# Reading an Antibody Interface on a Resolvase HTH Protein

The target, a resolvase HTH domain-containing protein from Lactobacillaceae, or one domain of it: MPVISNNMAKAIKRQRGELNLKVSDLAEQTNLSRFTLYRVLNGTGEYVTDKTYNALNEWLYQKL

The starting antibody Fv: VH: EVQLVESGAEVKKPGSSVKVSCKASGGTFSNSPISWVRQAPGQGLEWMGRIYQRRGNTRYAQKFQGRVTITADESTSTAYMELSSLRSEDTAVYYCARFVPPWFEGARDYWGQGTTVTVSS VL: QSALTQPASVSGSLGQSVTISCTGTSSGKRLGNNVSWYQQHPGKAPNLMIYDLLGSEGVSNRFSGSKSGNTASLTISGLQAEDEADYYCSSYSYKTGYVFGGGTKLTVL

In silico complex, binder last:
Amino acid sequence: MPVISNNMAKAIKRQRGELNLKVSDLAEQTNLSRFTLYRVLNGTGEYVTDKTYNALNEWLYQKL
Amino acid sequence: EVQLVESGAEVKKPGSSVKVSCKASGGTFSNSPISWVRQAPGQGLEWMGRIYQRRGNTRYAQKFQGRVTITADESTSTAYMELSSLRSEDTAVYYCARFVPPWFEGARDYWGQGTTVTVSS
Amino acid sequence: QSALTQPASVSGSLGQSVTISCTGTSSGKRLGNNVSWYQQHPGKAPNLMIYDLLGSEGVSNRFSGSKSGNTASLTISGLQAEDEADYYCSSYSYKTGYVFGGGTKLTVL
């Protein structure tokens, strides 16, 4: 199972803040549950499914 | 090791189009975007756009919107950049690149060798 | 026109330090959060030296990045002959995508 690294979690937090998104907005944009997002955003080195990793990774890349 | 290999140099007439290829090897093709950057002689770097191959999502710099088309073929691990309505000002070296994502520790960019496109009558 | 302003040239002697600046423009083109620095030798593709203020893999500790407000800086200490090259800053914004500075030619005296 892939890991959301501390650097990746930091990047998600930074980008969400720049876009002024609530966690619920991020859930809608990534098609992930708020529970999954809170775990990723509040945790360190969280193991996630491939779907979750790819959704977050793709969401970050959409801004690049 | 990731490598990006671009197609050969091209000489084109004004008003025509050019299509440059970028073949990726040594990594997972679909998991990060491929960008295109050009550099005219004696000038700086210009980002043209990128494709996120997994979904075919593209983004173009405003300057090139309407003239540039970036595509990818996952079966050959190859990205393409097509620039239409060529002018002499489009004479440049065209690079493909994979930029390091800020969430990777110890990561680095990967750049193609560059493709020289010369537009002359 | 480049959205990021760099000096056209800087110079320094062997063993000295130089600093290259990169500033966002007044037209609302702010320096983004992820500032990178590239070195380019003639006839070669750009080489990433600094990303998000951190050294890239395999890059000498002589290269360091910093950022204050709307200005980022690349500092090269202990100048060596091979440091003579063009240097570009780059930044990302969700509005504009990637942008590069106009470039700085470093001459080592």

HC and LC mark the antibody's heavy and light chains, and numbering runs sequentially along each chain. Every structure and binding effect here is a model's prediction, with no experimental measurement behind it.

The site is mostly helical, spanning parts of target Asn7 to Leu19 and Asn57 to the terminal Leu64. HC Trp103 lies against target Met8, Ala11, Leu60, Tyr61 and Leu64. Several other HC residues surround target Tyr61, while HC Arg54 and Arg55 form salt bridges with target Glu58. The LC meets target Arg14, Leu19, Lys63 and Leu64.

Each variant is built on and compared with the template, the best design so far.

## 1. HC p.Pro33Ala

Q: Can I order HC p.Pro33Ala without worrying about losing binding?

A: No, binding is predicted to drop, so the template stays. In CDR-H1, alanine rests against target Tyr61 as proline does, but neighbouring HC Ser32 loses that ring. Removing proline's rigidity may unsettle the loop in this setting, despite new contacts with target Asn54 and Lys63.

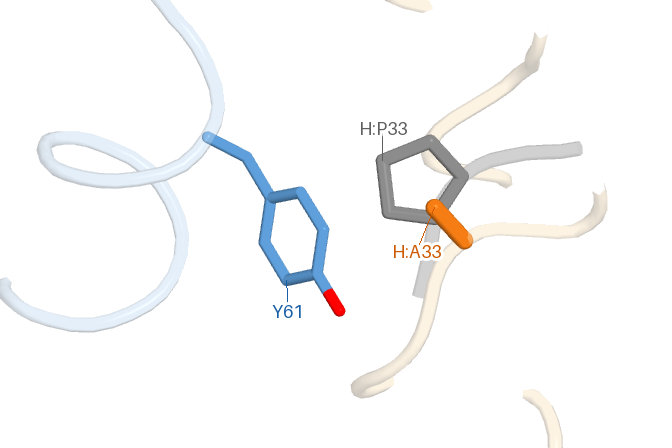
HC p.Pro33Ala beside target Tyr61, with the old side chain gray, the new one orange and the target blue. Here and below, any dashes link polar atoms that lie close in one sampled model; some don't hold up in repeat predictions, and the text doesn't count them.

## 2. LC p.Asn33Tyr

Q: Which label fits LC p.Asn33Tyr: beneficial, detrimental or neutral?

A: Neutral in the model, and it is not adopted. Either CDR-L1 side chain leans on target Arg14, so the larger ring seems to add little. Hydrogen bonds appear elsewhere, to target Glu58 and Glu18, without evident benefit.

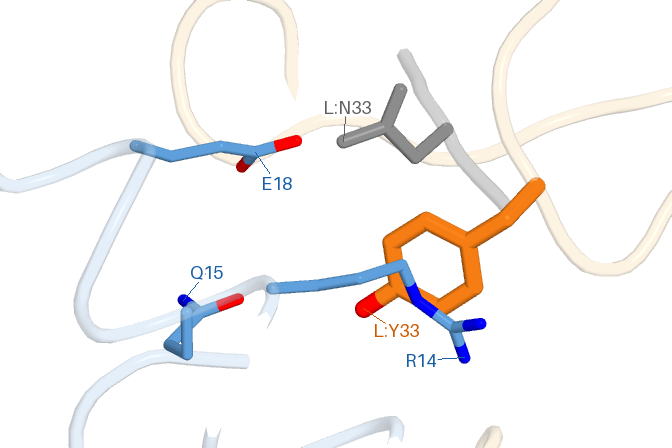
LC p.Asn33Tyr with target Arg14, Gln15 and Glu18.

## 3. HC p.Ser32Gly, HC p.Phe104Ile, LC p.Asn34Tyr

Q: What do these substitutions do to binding?

A: They enhance predicted binding, and this variant becomes the template. HC Gly32 loosens serine's contact with target Tyr61. HC Ile104 grazes target Asn57 and Tyr61, whereas phenylalanine grazes Tyr53. LC Tyr34 brushes target Ala11, Arg14, Gln15 and Leu64, where asparagine has no lasting partner.

The backbones of HC Asn31, LC Asn33 and LC Tyr94 also gain hydrogen bonds to the target. The loops may sit better, though no single substitution can claim the credit.

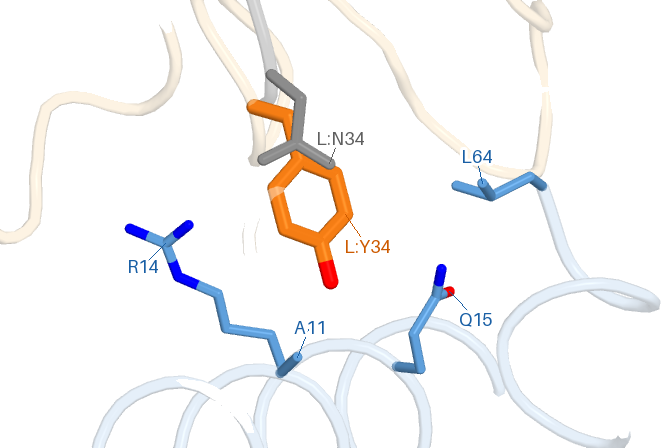
LC p.Asn34Tyr with target Ala11, Arg14, Gln15 and Leu64.

## 4. HC p.Arg54Lys

Q: What is the call on HC p.Arg54Lys: keep, cut or indifferent?

A: Indifferent; computed binding is about flat, and arginine stays. Lysine preserves the CDR-H2 salt bridge to target Glu58, suggesting that either positive side chain serves. LC Asn33 loses its backbone bond to target Arg14 at no clear cost.

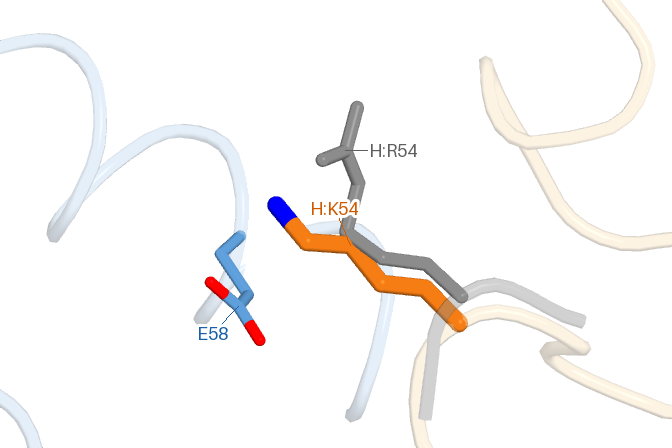
HC p.Arg54Lys beside target Glu58.

## 5. HC p.Gly32Leu, HC p.Trp103Leu, LC p.Tyr92Ile

Q: Can I order this combination without risking binding?

A: No, predicted binding falls sharply, and the variant is dropped. The model cannot place it reliably, so its contacts are unknown. In the template, HC Trp103 covers a hydrophobic patch and hydrogen-bonds to target Asn57, while LC Tyr92 bonds to the backbone of target Lys63. Leucine and isoleucine cannot supply those side-chain bonds, and HC Leu32 adds bulk near target Tyr61. Any of these could contribute.

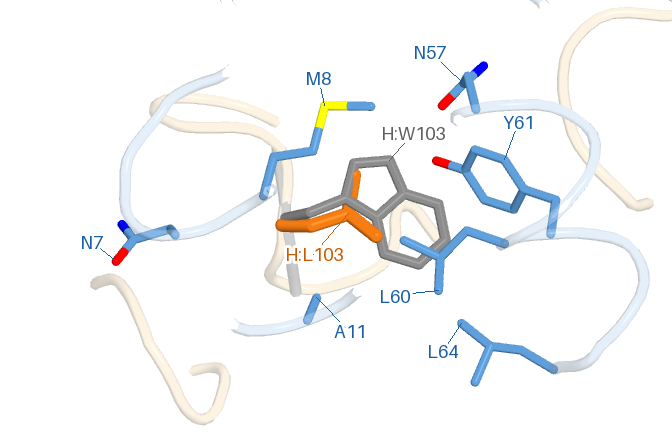
HC p.Trp103Leu with target residues including Met8, Asn57, Leu60 and Tyr61.

## 6. HC p.Tyr52Leu

Q: Is HC p.Tyr52Leu beneficial, detrimental or neutral?

A: Detrimental, by prediction, so tyrosine stays. Leucine still touches target Tyr61 and Gln62 but gives up both the packing and the hydrogen bond with Glu58. This partly polar surface seems to suit a ring tipped with a hydroxyl better than a branched hydrocarbon.

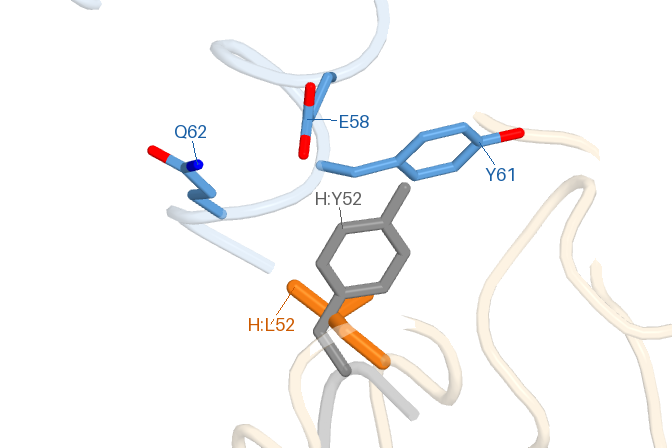
HC p.Tyr52Leu with target Glu58, Tyr61 and Gln62.

## 7. HC p.Arg50Lys, HC p.Arg55Gly, LC p.Asp52Thr

Q: How do these substitutions affect binding?

A: They impair modelled binding and are left behind. HC Arg50's hydrogen bonds to the backbone of target Gln62 and Leu64 disappear. So do the salt bridges from HC Arg55 to target Glu58 and from LC Asp52 to target Arg14. None of the replacements holds a stable contact, and the antibody shifts on the target, plausibly because these polar links help position it.

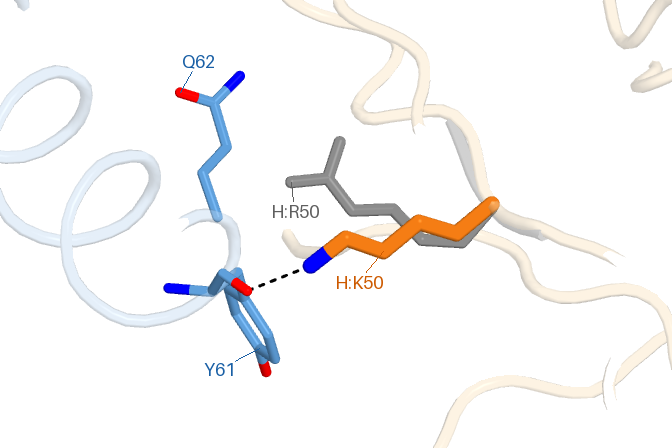
HC p.Arg50Lys near target Tyr61 and Gln62, with the old binder laid onto the new pose.

## 8. HC p.Tyr52His, HC p.Trp103Leu, LC p.Ser93Gln

Q: Keep, cut or indifferent for this set?

A: Cut; predicted binding is far worse, and no dependable bound arrangement emerges. In the template, LC Ser93 only skims target Glu18, whereas HC Tyr52 and Trp103 both press on target Tyr61 and its neighbours. Sharing HC p.Trp103Leu with variant 5 casts suspicion on that substitution without isolating it.

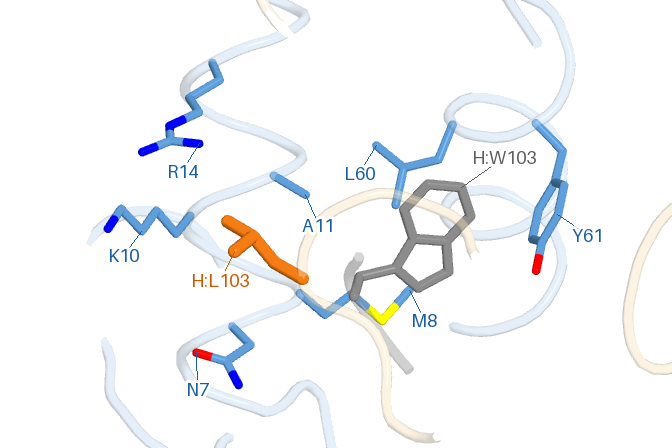
HC p.Trp103Leu with target residues including Met8, Ala11, Leu60 and Tyr61.

## 9. HC p.Arg50Lys, LC p.Asn34Tyr's position changed by p.Tyr34Thr

Q: Can I order HC p.Arg50Lys with LC p.Tyr34Thr and count on retaining binding?

A: No, binding is expected to drop, and the template stands. HC Lys50 bonds to the backbone of target Leu64 but misses Gln62; arginine's forked tip probably spans them better. LC Thr34 retains only a faint touch on target Arg14, and HC Trp103 loses target Ala11. Either substitution could be responsible.

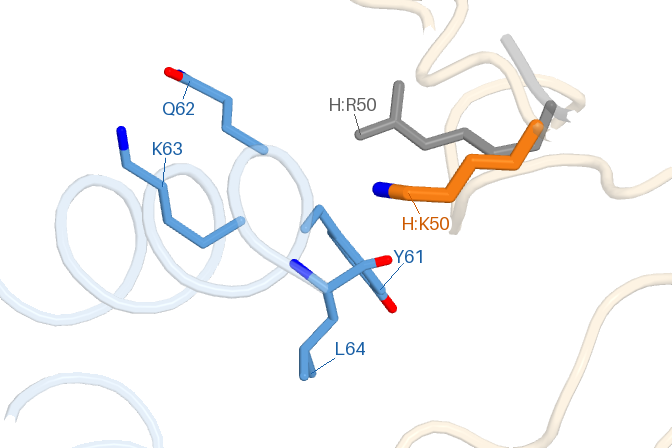
HC p.Arg50Lys with target Tyr61, Gln62, Lys63 and Leu64.

## 10. HC p.Pro33Ala, HC p.Pro101Val

Q: Which label does this pair earn: beneficial, detrimental or neutral?

A: Beneficial in the prediction, making this the template. Both positions lie against target Tyr61 before and after, and some contacts elsewhere lapse, so the contacts do not explain the gain. Recall that HC p.Pro33Ala alone is unfavorable in the starting design. Here both its partner in CDR-H3 and the template differ, so we cannot tell whether alanine helps or is simply outweighed.

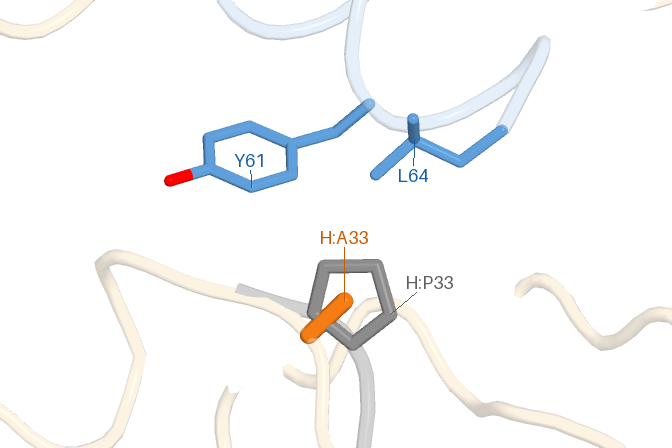
HC p.Pro33Ala with target Tyr61 and Leu64.

## 11. HC p.Ala107Ser

Q: What does HC p.Ala107Ser do to binding?

A: It enhances computed binding and joins the template. Neither residue keeps in contact with the target, so the interface offers no direct explanation. Serine's hydroxyl might influence the shape of CDR-H3, but that is conjecture.

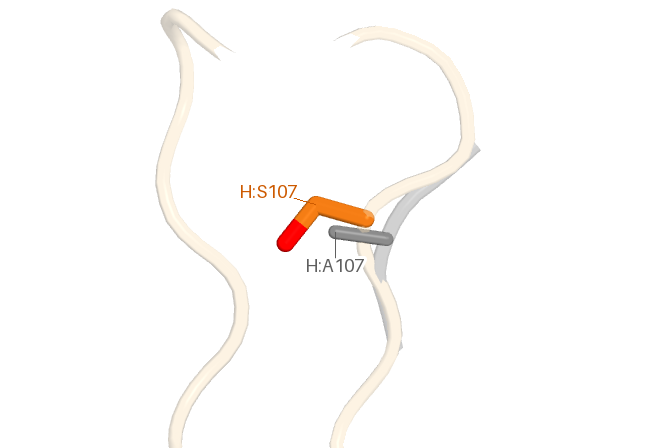
HC p.Ala107Ser, with no target residue near enough to draw.

## 12. HC p.Arg59Asn, LC p.Asn33Arg

Q: What is your call on this pair: keep, cut or indifferent?

A: Cut; modelled binding worsens. HC Arg59 reaches target Leu64, while the shorter asparagine merely brushes Gln62. LC Arg33 still meets target Arg14 but brings positive charge against positive charge, and LC Tyr34 loses its packing there. Repulsion and lost reach are both plausible causes.

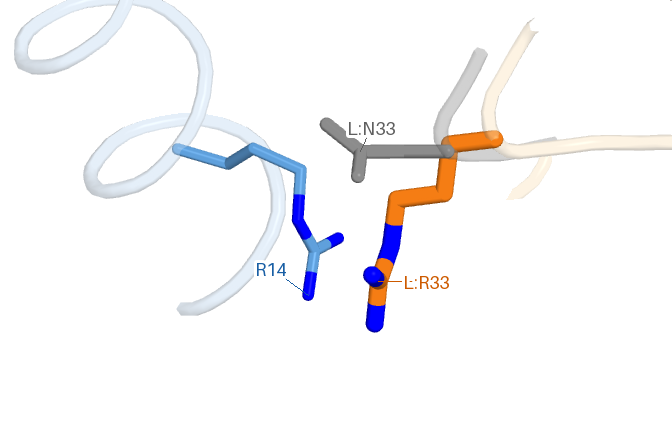
LC p.Asn33Arg beside target Arg14.

## 13. HC p.Ala33Phe, LC p.Tyr34Ser

Q: Can I order these substitutions without fear of weaker binding?

A: No, a large loss is predicted, so neither is kept. HC Phe33 extends from target Tyr61 to Leu64, yet HC Asn31 and Arg50 lose their hydrogen bonds to target Asn57 and Gln62, respectively. The ring may crowd its neighbours. Meanwhile, the small LC Ser34 hardly reaches target Arg14, against which tyrosine rests.

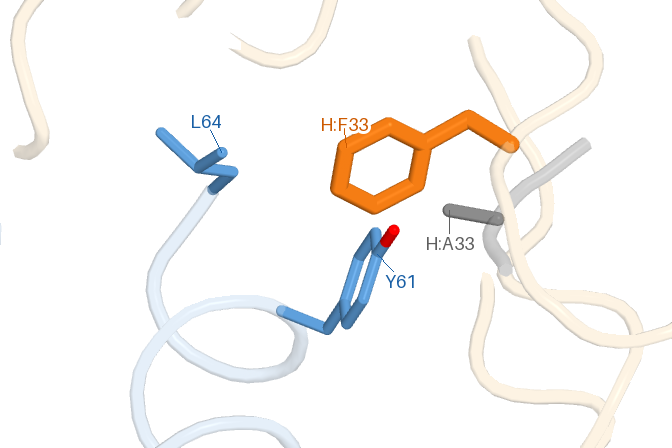
HC p.Ala33Phe with target Tyr61 and Leu64.

## 14. HC p.Arg54Gln, HC p.Asn57Leu, HC p.Trp103Phe

Q: Is this combination beneficial, detrimental or neutral?

A: Strongly detrimental in the model, and it is discarded. HC Phe103 touches the same hydrophobic patch as tryptophan but has no ring NH for the bond to target Asn57. Uncharged HC Gln54 forfeits the salt bridge to target Glu58. HC Leu57, like asparagine, sits against target Gln62. With much of the packing intact, lost polar contacts are a reasonable suspect.

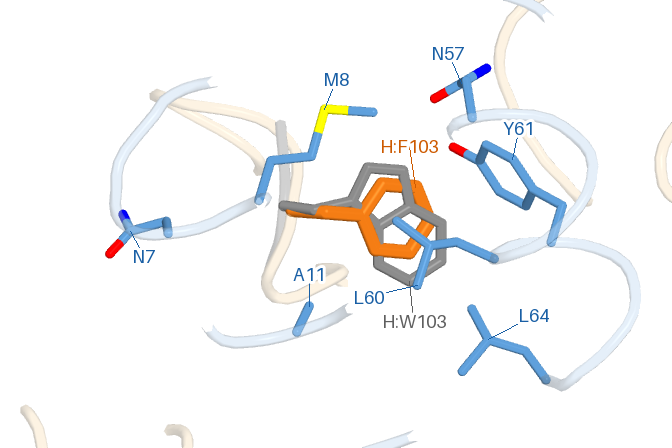
HC p.Trp103Phe with target residues including Met8, Asn57, Leu60 and Tyr61.

## 15. HC p.Arg54Ser, LC p.Asn33Asp, LC p.Tyr94Val

Q: What happens to binding with these substitutions?

A: Predicted binding is impaired, and the template is unchanged. HC Ser54 loses the salt bridge to target Glu58. You might expect LC Asp33 to pair with target Arg14, but it sits near the negatively charged Glu18. LC Val94 retains its backbone bond to target Glu18 and its packing on Glu18 and Leu19, but loses Lys63. Each change could carry a cost.

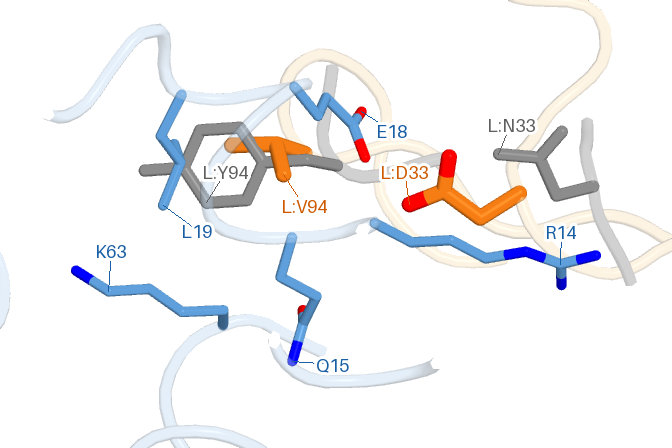
LC p.Tyr94Val and LC p.Asn33Asp with target Arg14, Gln15, Glu18, Leu19 and Lys63.

## What the target wants

The best design overall is variant 11: VH: EVQLVESGAEVKKPGSSVKVSCKASGGTFSNGAISWVRQAPGQGLEWMGRIYQRRGNTRYAQKFQGRVTITADESTSTAYMELSSLRSEDTAVYYCARFVVPWIEGSRDYWGQGTTVTVSS VL: QSALTQPASVSGSLGQSVTISCTGTSSGKRLGNYVSWYQQHPGKAPNLMIYDLLGSEGVSNRFSGSKSGNTASLTISGLQAEDEADYYCSSYSYKTGYVFGGGTKLTVL

It carries HC p.Ser32Gly, p.Pro33Ala, p.Pro101Val, p.Phe104Ile and p.Ala107Ser, plus LC p.Asn34Tyr. Its predicted binding is far better than the starting design's, with moderate confidence in the modelled interface.

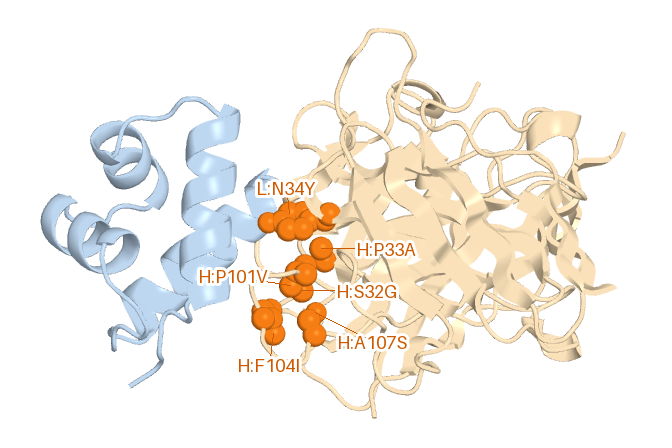
The final complex, with the target pale blue, the binder pale orange and side chains that differ from the start as orange spheres.

The predictions favor an aromatic core edged with polar contacts. Tryptophan at HC 103 covers the hydrophobic patch and bonds to target Asn57; every variant replacing it fares far worse, though always alongside other substitutions. Tyrosine at HC 52 suits target Glu58, Tyr61 and Gln62. Around that core, the model prefers positive charge at HC 54 and 55 facing target Glu58, and arginines at HC 50 and 59 by the target's C-terminus.

On the LC, the favored designs have tyrosines at 34, 92 and 94, meeting target Arg14, Glu18, Leu19, Lys63 and Leu64, and an uncharged residue at 33. Away from the contacts, serine is preferred to alanine at HC 107.

The predictions argue against shrinking the interface aromatics, adding bulk at HC 33, removing the salt bridges to target Glu58, or placing either charge at LC 33, near both target Arg14 and Glu18. Most of these cautions rest on combined substitutions, so they are less certain for any one position.